Side-chain swaps in a minibinder against a bacterial DinB superfamily protein

The target was a bacterial DinB superfamily protein.

Target sequence: MLDLPPPTADTPTLDDLIEAIDRLDPGTVPAWGKLNAASMLEHCARFVDLYLGRLTVSRPVRIMARLLGPLFLKRVLAKSPTATPRNLRTLGEIQVSPSAAAAFEPAAERLRSGLFELKGLSGVCRHVLYGQVEAETLKALVRHHTAHHFHQFGLL

Starting binder sequence: SSDANLAALAAFVDSLSDDQKDKFGDWMDRKYPKVMAMFGYDPFADDEEDEDAPVPTSEQVASHFLNEVRNMSRAQFDAFLREIREAIA

All structures and binding outcomes described here were predicted by computer, and none was measured.

The first design carried F44P/S58P. In the binder's long loop, Phe44 had rested against target Pro81, His144, His145 and His148, while Ser58 in helix 4 grazed target Val61, Leu91 and Glu93. It ranked about level with the start, which was retained. The binder shifted, setting Pro44 against target Arg89 and Pro58 against target Leu91. New contacts elsewhere may have offset the lost aromatic packing.

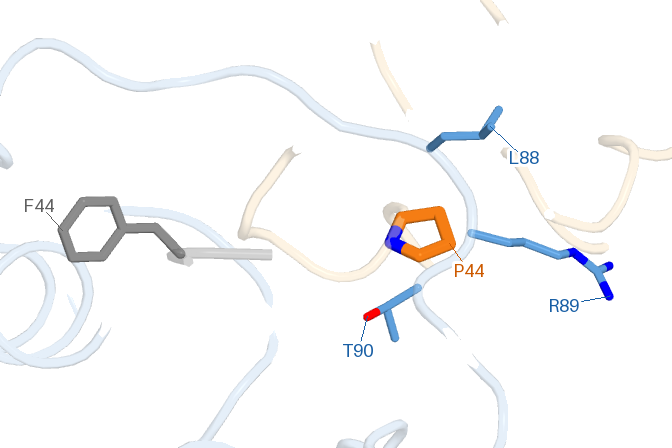
F44P near target Leu88, Arg89 and Thr90, with the old binder overlaid on the new pose, the old side chain gray, the new one orange and target residues blue. Dashes in these pictures mark polar contacts in a single prediction; the text goes by what most predictions agree on, which may be fewer bonds.

S58E/F65L changed Ser58 again, along with Phe65, which lay in helix 4 against target Met64 and Leu68. This design ranked worse. In a shifted pose, Glu58 hydrogen-bonded to the backbone of target Leu91 and Gly92, but Leu65 reached only Met64. Thinner coverage of that hydrophobic patch may have outweighed the new bonds.

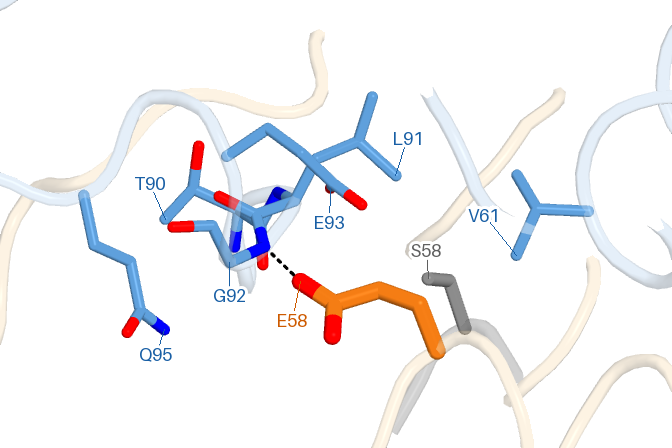
S58E beside target Leu91, Gly92 and Glu93.

A45G/L66A replaced a loop alanine touching target Leu88 and a helix 4 leucine touching target Pro60 and Ile63. The pair ranked far worse. Gly45 made a backbone hydrogen bond to target His43, while Ala66 had no lasting contact. Lost nonpolar packing and a floppier loop could both have contributed.

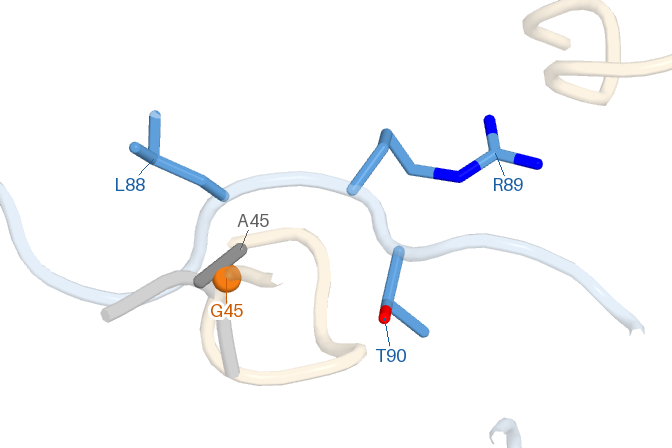
A45G near target Leu88, Arg89 and Thr90.

In M36K/A45F, the helix 3 methionine had leaned on target Phe72 and Arg75, and Ala45 on target Leu88. The result ranked worse than the start. The pose moved, Lys36 only brushed Phe72, and Phe45 found no partner beyond Leu88. A charged side chain probably suited the surface around Phe72 less well than methionine.

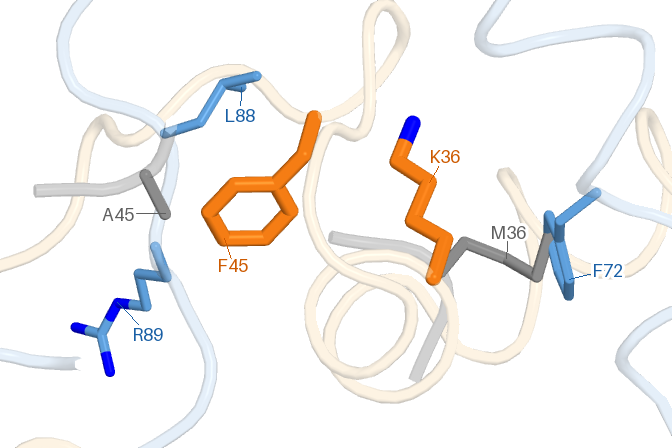
M36K/A45F with target Phe72, Leu88 and Arg89, the old binder overlaid on the new pose.

P43V/F44D altered neighboring loop residues: Pro43, which met target Phe47 and Val76, and Phe44, at the target's histidine cluster. The ranking hardly moved, and the swaps were set aside. Val43 had no stable partner and Asp44 skimmed target Asn87. The repositioned binder may have compensated through Met38, now on target Val61 and Met64, and Tyr41, now hydrogen-bonded to target His144.

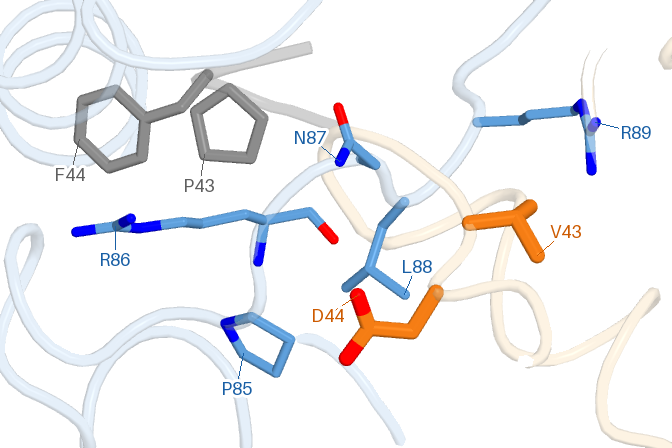
P43V/F44D along target Pro85 to Arg89, the old binder overlaid on the new pose.

Next came F24L/D46E/A62P. Phe24 in helix 2 had covered target Leu68 and Leu71, loop residue Asp46 had bonded to the backbone of target Asn87, and Ala62 in helix 4 had fitted against target Pro60, Val61 and Met64. The design ranked far worse, with no reliable placement from which to read contacts. Proline inside helix 4 was a plausible cause, though the swaps were not separated.

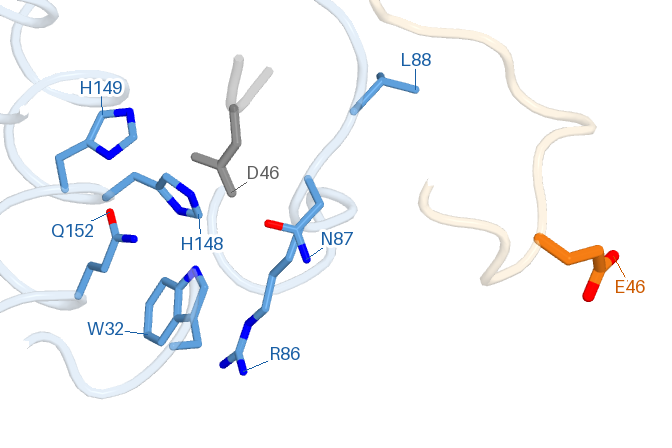
D46E near target Arg86, Asn87 and His148, the variant overlaid on the earlier pose.

M28H changed a helix 2 residue lying lightly on target Leu68 and Leu71. It ranked worse. His28 pressed against target Leu68 and Phe72, but the binder moved, parting its Pro43 from target Phe47 and its Phe44 from target His144. A rigid, polar ring seemed to fit this greasy surface less well than flexible methionine.

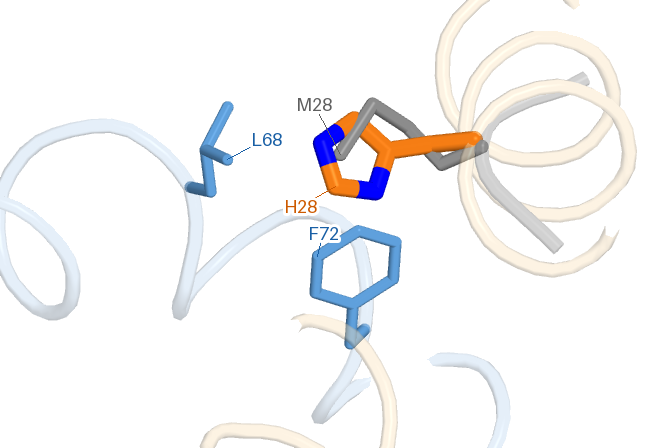
M28H with target Leu68 and Phe72, the old binder overlaid on the new pose.

D42L/S58Q involved two marginal contacts, loop residue Asp42 near target Val76 and Ser58 near target Leu91. Its rank was essentially unchanged, so the start remained the best design so far. Leu42 merely grazed target Leu88 and Tyr130, and Gln58 settled on Leu91. Apparently neither buried enough surface to matter.

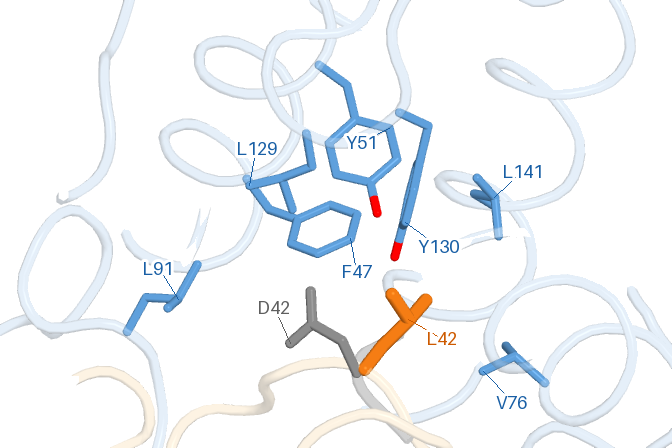
D42L among target Phe47, Val76 and Tyr130.

F44V/E48P replaced the ring at the target histidines and a loop glutamate resting on target Lys34. This design also ranked alongside the start and was not kept. With the pose shifted, Val44 met target Lys34, Leu35 and Pro98, while Pro48 held no contact. The repeated tolerance at position 44 suggested a loop without one strongly preferred seat.

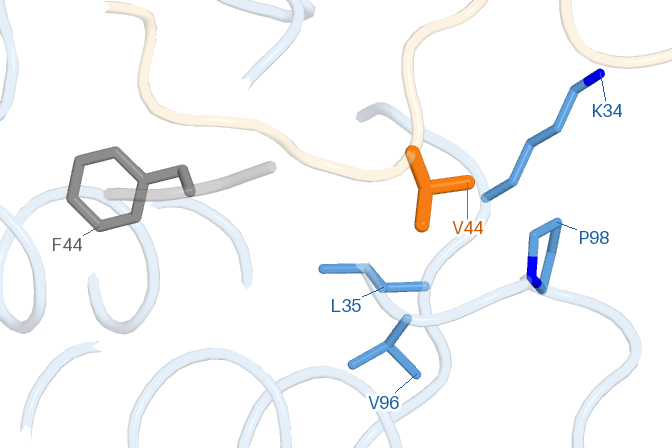
F44V near target Lys34, Leu35 and Pro98, the old binder overlaid on the new pose.

L9R/M28R put arginines where Leu9 in helix 1 had touched target Leu67 and Met28 had bordered target Leu68 and Leu71. It ranked far worse, and no dependable complex was predicted. The likely reason was the cost of burying charge against leucines, which offer nothing to pair with it.

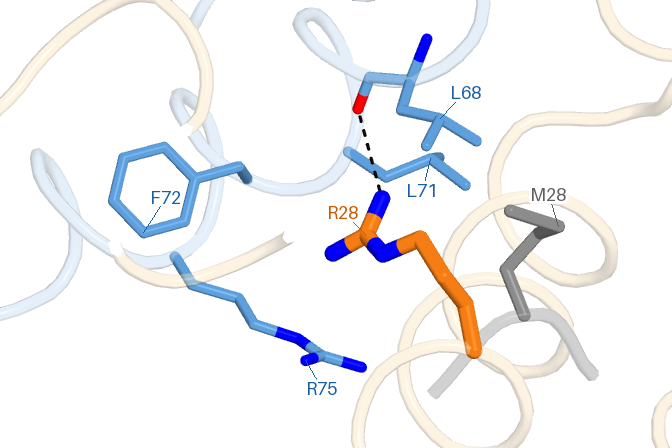
M28R beside target Leu68, Leu71, Phe72 and Arg75.

P43L/A45Q returned to the loop, where Pro43 lay on target Phe47 and Val76, and Ala45 on target Leu88. It ranked better and became the best design so far. Leu43 contacted target Phe47 and Ile94, with backbone hydrogen bonds to His43, Thr90 and His145. Gln45 reached among target Leu35, His43, Thr90, Gln95 and Val96, bonding to the Val96 backbone and, through its own backbone, to His149. Together the swaps appeared to seat the loop with both packing and polar bonds.

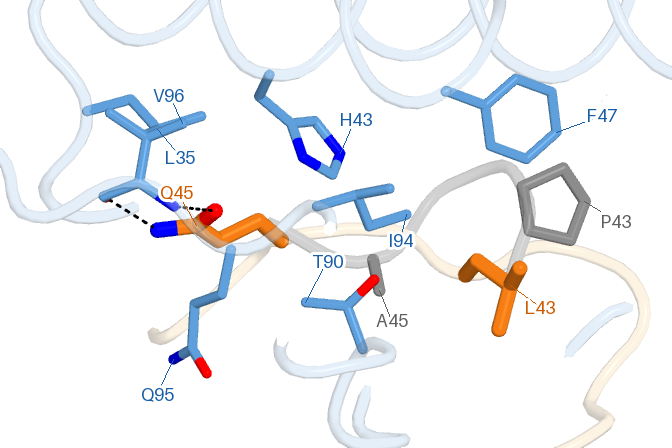
P43L/A45Q with target His43, Phe47, Ile94 and Val96, the old binder overlaid on the new pose.

On that background, D42G removed a side chain that now hydrogen-bonded to target Thr84 and His144. The design ranked better again and was carried forward. Gly42 only skirted target Phe47, Val76 and His145, but binder Asp46 gained bonds to the target Leu88 backbone, and binder Asp22 a salt bridge to target Arg75. Glycine may have let the loop settle more favorably; removing the charge with leucine had not helped in the earlier context.

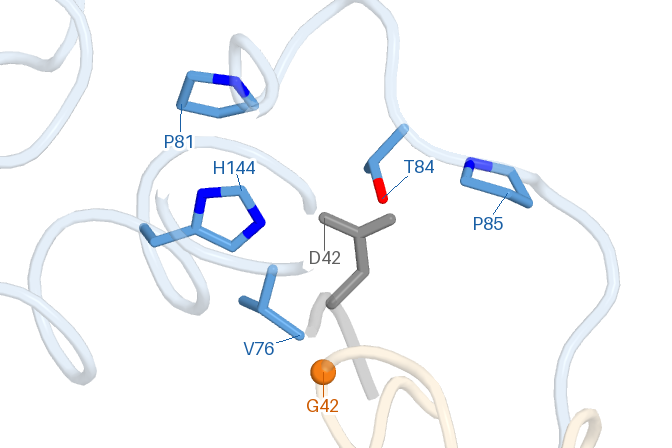
D42G near target Val76, Thr84 and His144.

K21L/L43P/V61I followed. Lys21 in helix 2 had touched target Pro70, Leu43 had sat on target Phe47 and Leu91, and the binder's Val61 in helix 4 had no regular partner. The design tied roughly with the best so far and was dropped. Leu21 met target Leu71 and Lys74, Ile61 brushed target Met64, and Pro43 preserved leucine's packing and backbone bonds. Either nonpolar residue therefore seemed workable at position 43.

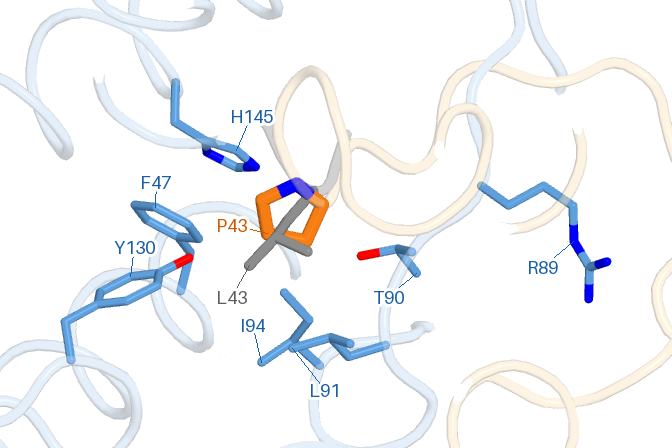
L43P among target Phe47, Thr90, Leu91 and His145.

G40A added a methyl group in helix 3, where glycine lay close to target Phe72 and Val76. This single swap ranked worse. Ala40 contacted Phe72, yet binder Asp46 and Asp47 lost backbone bonds to target Leu88, and Asp47 another to target Lys34. Glycine probably allowed a turn or close approach that positioned the following loop.

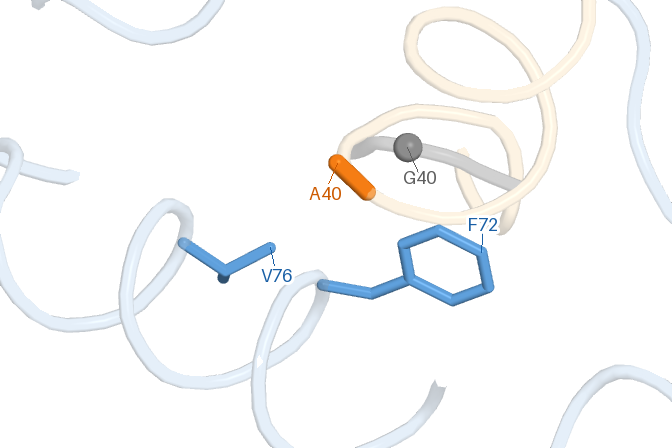
G40A beside target Phe72 and Val76.

K21L/E48P/V55Y changed Lys21, on target Pro70, and two loop residues: Glu48, bonded to the backbone of target Gly33, and Val55, against target Arg89. The combination ranked better, and all three swaps were kept. Leu21 spread across target Pro70, Leu71 and Lys74, Pro48 met target Asn87 and Arg89, and Tyr55 lay on Arg89. Aromatic rings pair well with arginine, and proline may have steadied the loop. K21L and E48P had each appeared in neutral designs, but those differed in other ways, so tyrosine could not take sole credit.

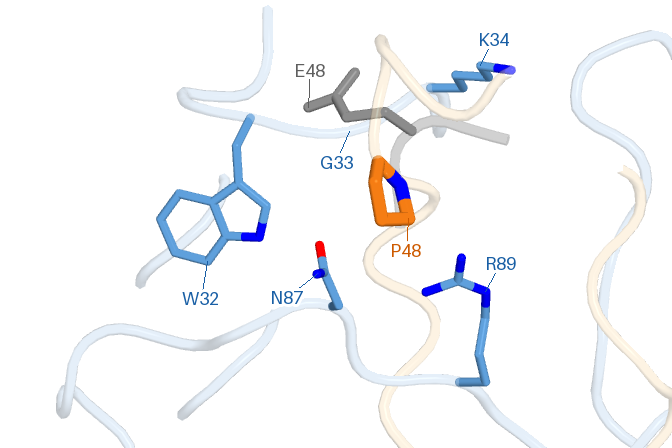
E48P near target Gly33, Lys34, Asn87 and Arg89.

In F44P/P56E/N71S, only Phe44 had been consistently engaged, touching target Leu88, His144, His145 and His148 and pairing with the backbone of target Thr90. Pro56 lay in the loop and Asn71 in helix 4. The design ranked far worse. Pro44 retained only Leu88, Glu56 made a backbone bond to target Arg89, and Ser71 stayed unengaged. Proline lacks both an aromatic ring and a backbone amide hydrogen. Although tolerated at position 44 initially, it may have become costly once the loop was seated, and losing Pro56 could also have mattered.

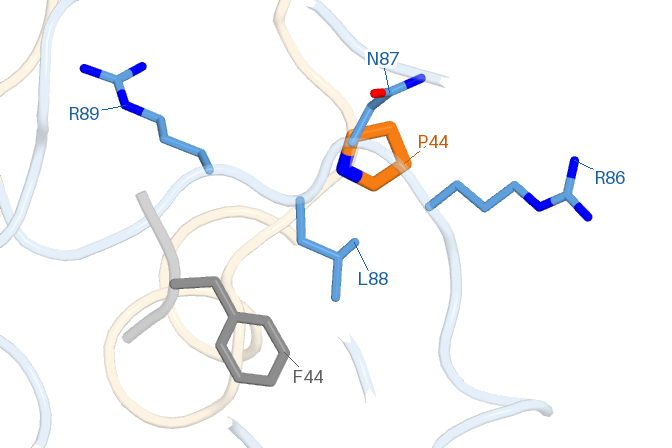
F44P along target Arg86 to Arg89, the old binder overlaid on the new pose.

A10G/S58P swapped a helix 1 alanine at the edge of target Leu67 and the serine now resting on target Leu91. It ranked better and replaced the best design so far. The pose shifted, with Pro58 against target Arg89, Thr90 and Leu91, Gly10 still peripheral, and binder Leu6 taking over Leu67 from Leu9. Proline often suits the start of a helix, but S58P had been neutral alongside F44P, so any benefit probably depended on context.

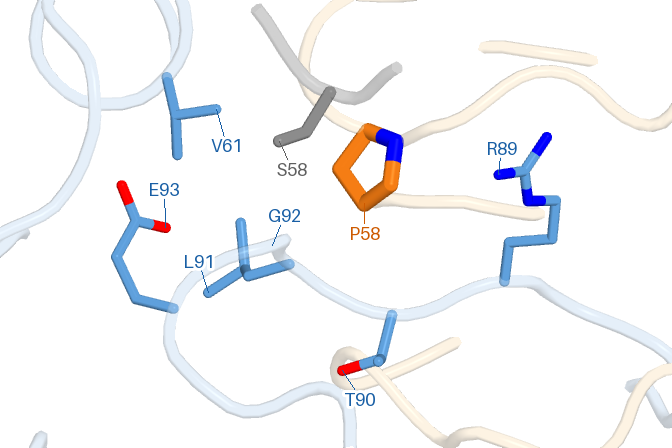
S58P beside target Arg89, Thr90 and Leu91.

V13L/G25Y/D46M changed Val13 in helix 1, near target Leu67 and Leu68, and Gly25 in helix 2, near target Leu71 and Arg75. It also replaced Asp46, which contacted target Leu35, His43, Thr90 and His149. This design ranked far worse. Leu13 remained marginal, Tyr25 lay against target Leu71, Phe72 and Arg75, and Met46 had only a backbone bond to target Leu88. Added bulk may have displaced the helices, or the loop may have needed aspartate in its partly polar site.

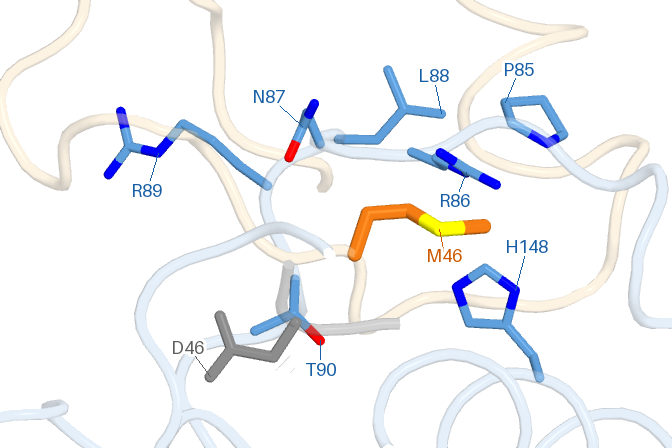
D46M near target Asn87, Leu88, Thr90 and His148.

The best design overall carried A10G/K21L/D42G/P43L/A45Q/E48P/V55Y/S58P. It ranked far better than the start, with a confidently predicted interface.

Final binder sequence: SSDANLAALGAFVDSLSDDQLDKFGDWMDRKYPKVMAMFGYGLFQDDPEDEDAPYPTPEQVASHFLNEVRNMSRAQFDAFLREIREAIA

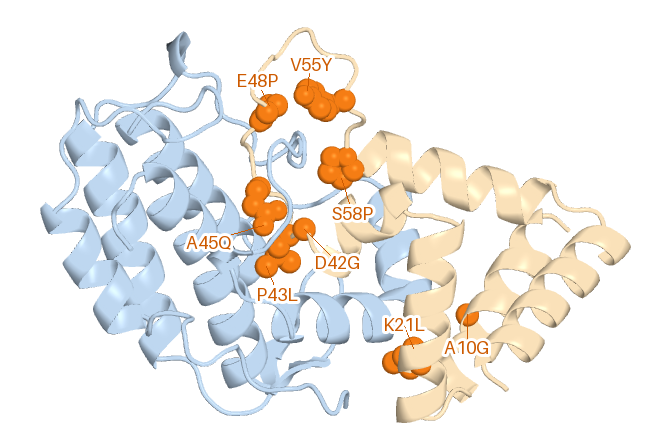
The final complex, with the target pale blue, the binder pale orange and side chains that differ from the start as orange spheres.

The predictions favored nonpolar cover for the target's hydrophobic stretch from Pro60 to Phe72. Binder Leu6, Leu21, Phe24, Met28, Val35, Met36, Phe39, Ala62, Phe65 and Leu66 supplied it. Alongside them, binder Asp18, Asp22, Asp26 and Asp29 paired with target Lys74 or Arg75, although these acids were never swapped.

Most improvements involved the binder's loop. The favored arrangement had glycines at 40 and 42, a nonpolar residue at 43 against target Phe47, and Phe44, Gln45 and Asp46 making backbone hydrogen bonds to target Thr90 or His149. Binder Pro48, Tyr55 and Pro58 gathered around target Arg89. Of these preferences, only the two glycines were tested by single swaps.

The predictions disfavored histidine at 28, alanine at 40, and combinations that put positive charge at 9, 28 or 36, shrank the side chains at 24, 65 or 66, or introduced proline at 62 or tyrosine at 25. Proline at 44 also looked risky once the loop was seated. A new local contact often came with losses elsewhere, so the predictions favored side chains that left both the hydrophobic face and the loop backbone engaged.